Interviewer: The target is an Mth938-like domain-containing protein: MRLTEITYDSAQPVEGYGPGYFRIGGEVLEGACLISPWGAGPWGGLEDMAGPLALIDRIDVLFVGMGADVAHVPQAFRAALEEAGIGVEAMSSPAACRTYNVLLSEGRRVAIALLPV

The starting binder is an antibody Fv: VH: QVQLVQSGAEVKKPGASVKVSCKGSGYDFTYHFTHWVRQAPGQRLEWIGEILAWLNIIKYNQKFKGRVTLTVDISASTAYMELSSLRSEDTAVYYCARNYGKLGVDIWGQGTLVTVSS VL: DVVMTQSPLSLPVTPGEPASISCRSSQSLLNINGHNRLNWYLQKPGQSPQLLIYGASNRASGVPDRFSGSGSGTDFTLKISRVEAEDVGVYYCMQSLEFPFTFGQGTKVEIK

Where do they meet?

Designer: Every structure and outcome here is computed, not measured. Numbering is sequential along each chain; binder residues carry VH or VL, and unprefixed residues are the target's. The VH CDR2 loop covers a largely nonpolar patch around Leu34 and Pro42 and touches the target's N-terminal stretch. Both chains meet Asp57 and Arg58, while VL CDR1 reaches Asp60 and Gly85.

Interviewer: Is the first trial, VH L55V/K102Y, likely to make the binder stickier?

Designer: No, likely far less sticky. VH Leu55 rests against Leu34, Ala40, Gly41 and the target's Leu55, while VH Lys102 pairs with Glu83. Valine has less reach and tyrosine lacks the charge, so either could hurt, but the variant has no reliable placement to inspect.

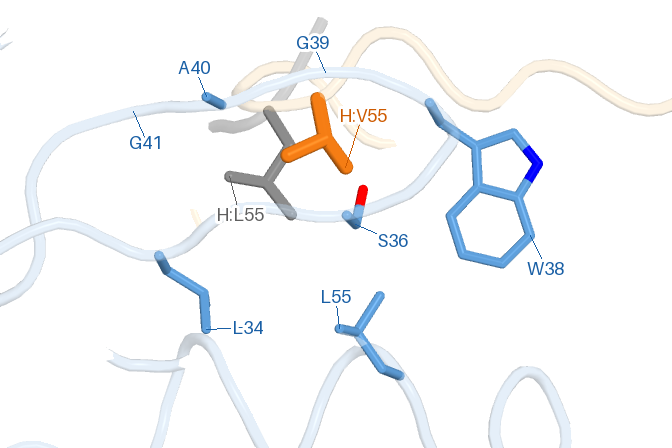
VH L55V near Leu34 and Ala40, with the old side chain gray, the new orange and target residues blue. Dashes in these pictures mark polar contacts in a single prediction; the text goes by what most predictions agree on, which may be fewer bonds.

Interviewer: Does VH N99D with VL N31S give the target a stronger partner?

Designer: No, a much weaker one is predicted, with no dependable pose. VH Asn99 hydrogen-bonds to Asp57, which aspartate would probably repel. At VL 31, serine may be too short to keep asparagine's bond to the Gly85 backbone.

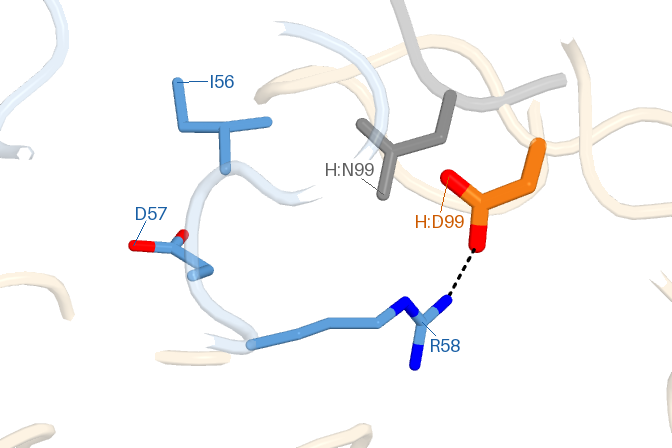
VH N99D beside Ile56, Asp57 and Arg58.

Interviewer: Which way does affinity move with VH N99L/G101W?

Designer: Sharply downward, in the prediction. Leucine's side chain cannot hydrogen-bond to Asp57, and tryptophan may crowd the spot where VH Gly101 grazes Leu53 and Ile56. Without a trustworthy complex, both explanations are inferences.

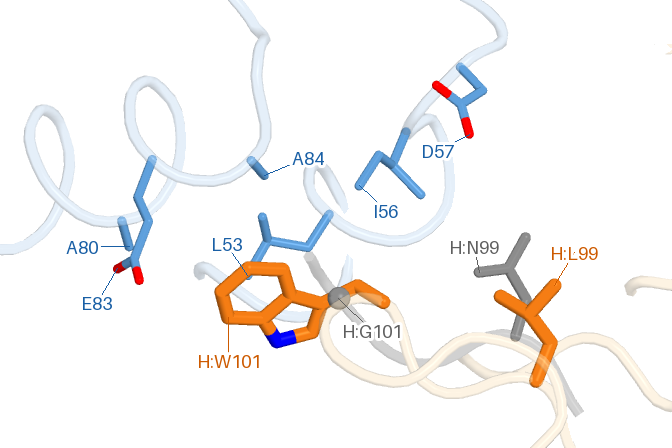
VH N99L/G101W near Leu53, Ile56 and Asp57.

Interviewer: Does VH W54F/I58T do anything to binding?

Designer: Yes, it greatly weakens predicted binding and leaves the placement uncertain. VH Trp54 lies against Leu34, Pro42 and Gly51 and hydrogen-bonds to the Pro42 backbone, which phenylalanine's ring cannot do. Threonine also offers less nonpolar surface where VH Ile58 meets Thr4 and Glu5.

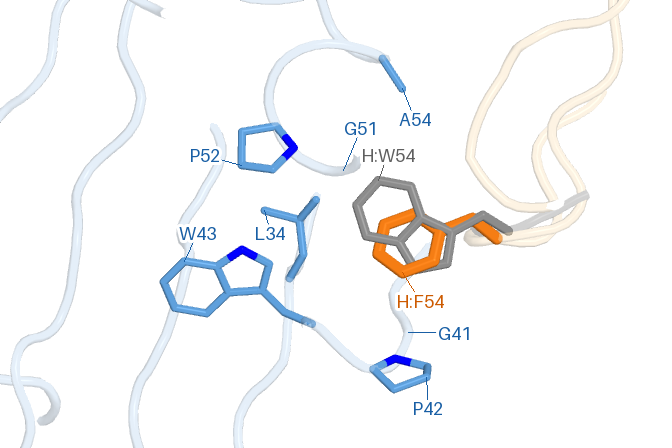
VH W54F among Leu34, Pro42 and Gly51.

Interviewer: How would the binder fare carrying VH Y31E/W54F?

Designer: Likely far worse than the start, again without a convincing pose. VH Tyr31 only brushes Ala54, so suspicion falls on phenylalanine's missing hydrogen-bond donor, though neither trial isolates that replacement.

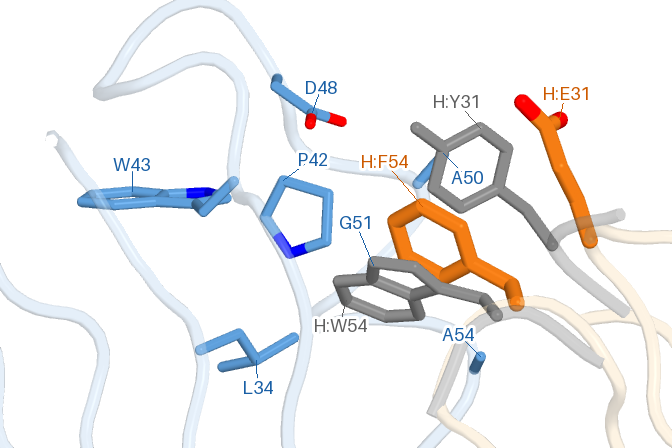
VH Y31E/W54F near Pro42, Asp48 and Ala54.

Interviewer: Is VH I58L/G104S likely to gain or lose affinity?

Designer: Likely neither. VH Leu58 keeps the Thr4 and Glu5 contacts and adds Leu3, while VH Ser104 hydrogen-bonds to Asp57, which glycine hardly reaches. The added contacts bring no evident benefit, so the start remains the best design so far.

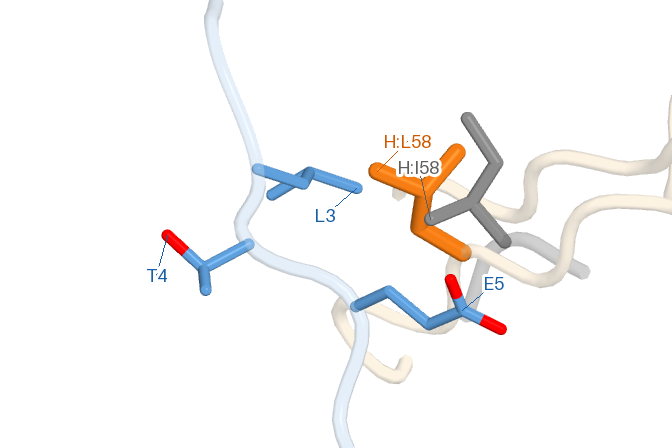
VH I58L alongside Leu3, Thr4 and Glu5.

Interviewer: Is VH W54Y with VL H35Y likely to make the binder stickier?

Designer: Yes, likely stickier, and both carry forward. VH Tyr54 preserves tryptophan's packing and its bond to the Pro42 backbone, suggesting this spot suits an aromatic ring with a donor. VL Tyr35 covers Ala84 as well as histidine's Gly85, although VH Leu55 loses touch with Gly41. Neither replacement can take sole credit.

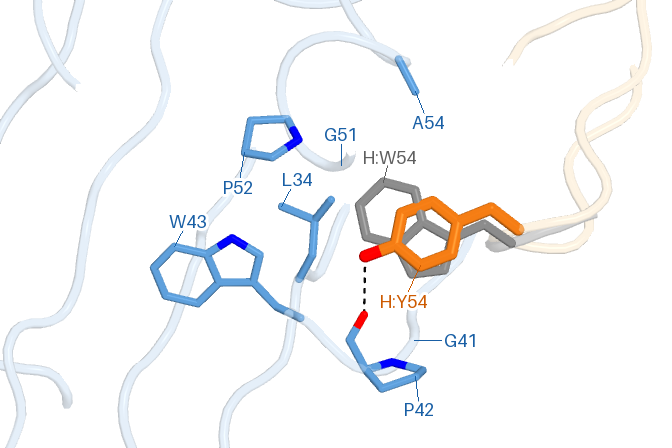
VH W54Y among Leu34, Pro42 and Gly51.

Interviewer: Does VH Y31R with VL F101D make a stronger partner than that design?

Designer: Yes, a stronger one is predicted, and it becomes the best design so far. VH Arg31 turns a glancing contact into a salt bridge with Asp48. VL Asp101 trades phenylalanine's packing against Asp57 for a salt bridge with Arg58. Both complement target charges, which plausibly helps. VH Leu55 also regains Gly41 and forms a backbone hydrogen bond with Ala40.

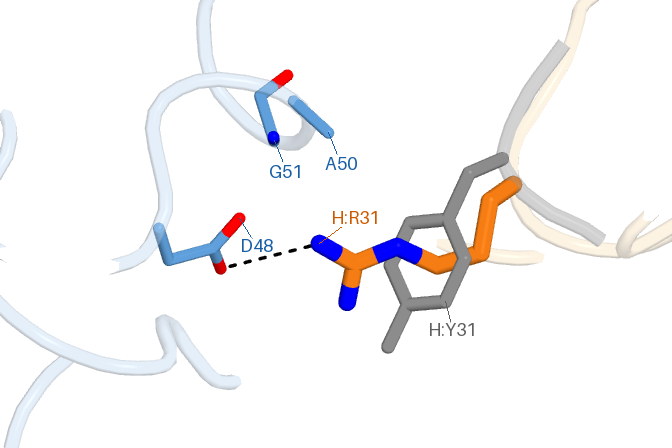
VH Y31R near Asp48, Ala50 and Gly51.

Interviewer: Where does affinity go with VH E50W/K102Y?

Designer: Steeply downward, as modelled, with no reliable pose. This removes the charges pairing VH Glu50 with Arg58 and VH Lys102 with Glu83, and bulky aromatics probably cannot compensate. Both trials containing VH K102Y fare badly, but neither tests it alone.

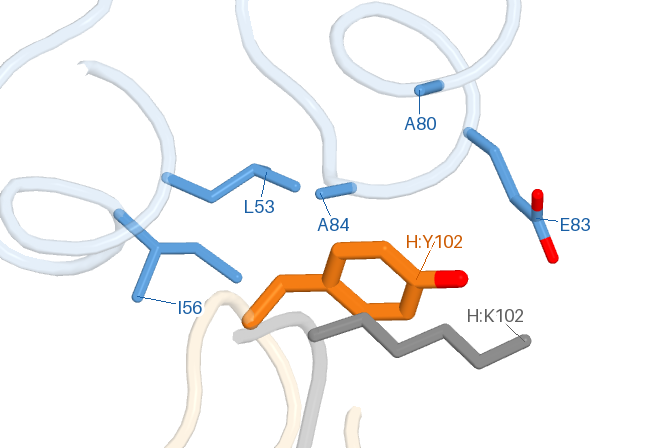
VH K102Y near Glu83 and Ala84, with the variant laid onto the earlier design's pose.

Interviewer: Does VL I32R/Y35T affect binding at all?

Designer: Yes, predicted binding is far weaker. VL Ile32 rests on Asp60, whereas arginine lands near Arg108, where repulsion is plausible. The smaller VL Thr35 gives up Ala84 and Gly85 and finds no steady contact. The binder shifts, and VH Ile51 and VH Asn56 come off Leu3.

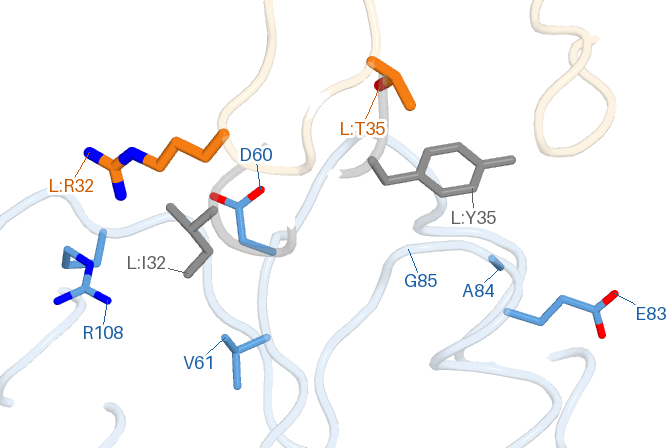
VL I32R/Y35T near Asp60, Gly85 and Arg108.

Interviewer: With VH I57L and VL N33K, how would the binder compare with the best design so far?

Designer: Likely worse. VH Leu57 touches Trp38 and Gly39 just as isoleucine does. VL Lys33, however, lies against Gly87 and forfeits asparagine's hydrogen bonds to the Asp60 and Gly85 backbones, perhaps releasing an anchor. The pose moves, and VH Arg31 loses Asp48.

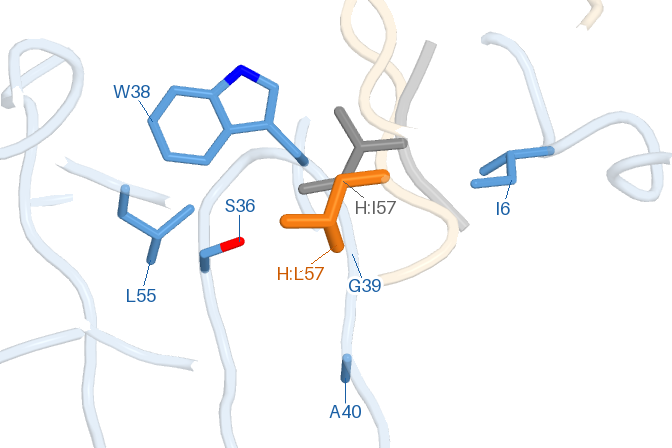
VH I57L beside Trp38 and Gly39.

Interviewer: Should VH I58D/G104V gain or lose affinity?

Designer: It likely loses a great deal. Aspartate would put negative charge beside Glu5, where VH Ile58 packs, and branched valine may not fit near Asp57 as glycine and serine do. No credible pose emerges to settle it.

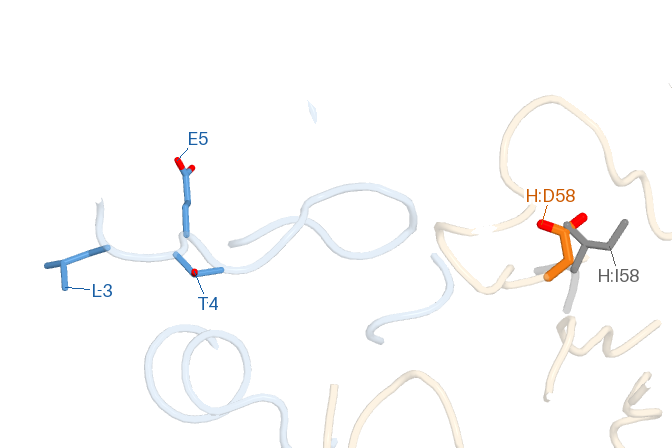
VH I58D alongside Leu3, Thr4 and Glu5.

Interviewer: Is VH R31K with VL L97F likely to be stickier?

Designer: No, likely less sticky. VH Lys31 keeps the Asp48 salt bridge and adds packing against Ala50. VL Phe97 keeps the backbone hydrogen bond to Arg109 and also leans on that residue. VH Ile74 loses Met1, but the contacts don't really explain the decline.

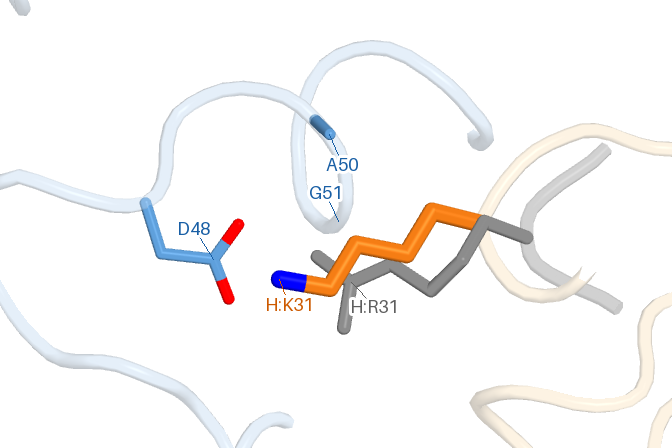
VH R31K near Asp48, Ala50 and Gly51.

Interviewer: Does VL Y35R/S96T give the target a stronger partner?

Designer: No, a far weaker one is expected. VL Arg35 bridges to Asp57 but abandons Ala84 and Gly85. VL Thr96 loses serine's hydrogen bond to Asp57 and its backbone bond to Arg58, possibly because the extra methyl fits poorly. A new salt bridge apparently cannot cover those losses.

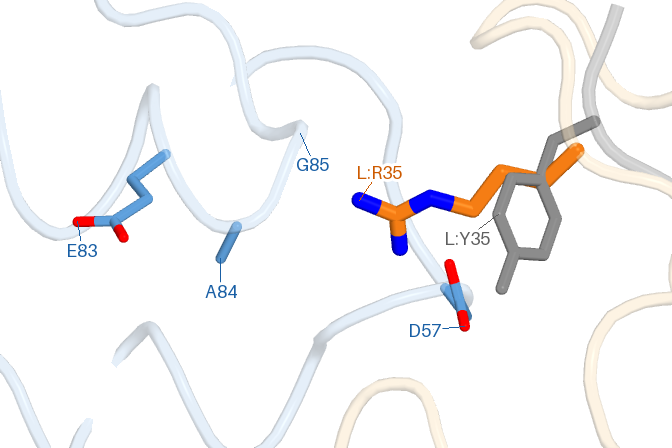
VL Y35R near Asp57, Ala84 and Gly85, with the old binder laid onto the new pose.

Interviewer: Which direction does affinity take with VH I58R and VL R37H?

Designer: Downward, by prediction. VH Arg58 only skims the stretch that isoleucine packs against, and neighbouring VH Lys59 loses its salt bridge with Glu5. VL His37 bonds to Asp57 in place of arginine's bonds to the Ile56 and Ala84 backbones, which may need the longer side chain.

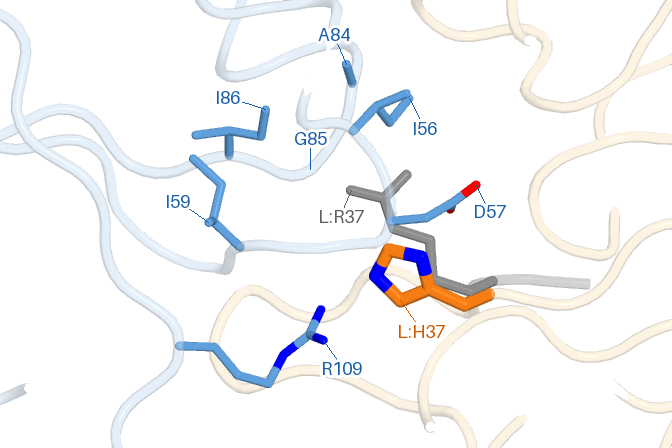
VL R37H near Ile56, Asp57 and Ala84.

Interviewer: Does VH Y54W with VL F99W do anything to binding?

Designer: Yes, it strengthens predicted binding, and both are kept. The restored VH Trp54 makes the same contacts as tyrosine. VL Trp99 retains phenylalanine's contact with Arg58, and its larger ring reaches Trp38. VL Asn31 also gains a hydrogen bond to Asp60. The broader packing is a plausible cause, though the replacements aren't separated.

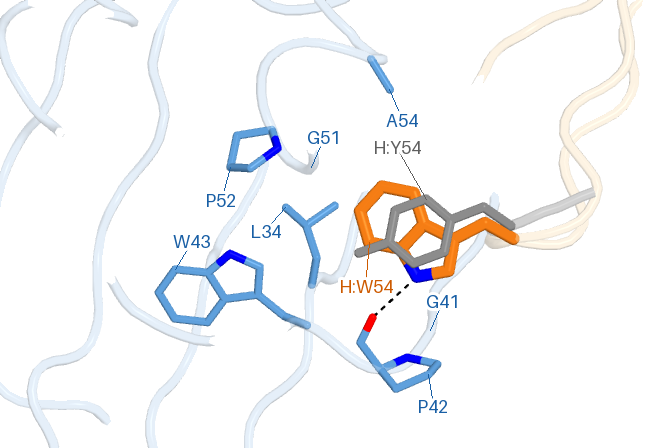
VH Y54W among Leu34, Pro42 and Gly51.

Interviewer: Which design is best overall?

Designer: That one, predicted to bind far better than the start. It carries VH Y31R and VL H35Y/F99W/F101D: VH: QVQLVQSGAEVKKPGASVKVSCKGSGYDFTRHFTHWVRQAPGQRLEWIGEILAWLNIIKYNQKFKGRVTLTVDISASTAYMELSSLRSEDTAVYYCARNYGKLGVDIWGQGTLVTVSS VL: DVVMTQSPLSLPVTPGEPASISCRSSQSLLNINGYNRLNWYLQKPGQSPQLLIYGASNRASGVPDRFSGSGSGTDFTLKISRVEAEDVGVYYCMQSLEWPDTFGQGTKVEIK

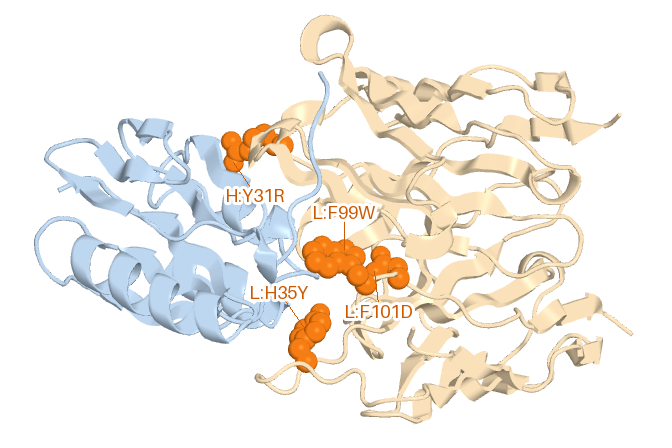
The final complex, with the target pale blue, the binder pale orange and side chains that differ from the start as orange spheres.

Interviewer: What does this target want from a binder?

Designer: The predictions favor an aromatic hydrogen-bond donor, tryptophan or tyrosine, at VH 54, with nonpolar side chains at VH 55, 57 and 58. They favor complementary charges: VH Arg31 for Asp48, VH Lys102 for Glu83, and VH Glu50 and VL Asp101 for Arg58. Small, neutral polar residues, VH Asn99 and VL Ser96, suit Asp57, while VL Asn31, VL Asn33 and VL Arg37 hold the target's backbone. Broad rings at VL 35 and 99 cover Ala84 and Trp38, respectively.

Because the replacements come in pairs, individual preferences remain inferences. Still, the predictions argue against placing like charges near Asp57, Glu5 or Arg108, removing the donor at VH 54, crowding the VH CDR3 glycines with bulky side chains, and trading hydrogen bonds to the target's backbone for new contacts elsewhere.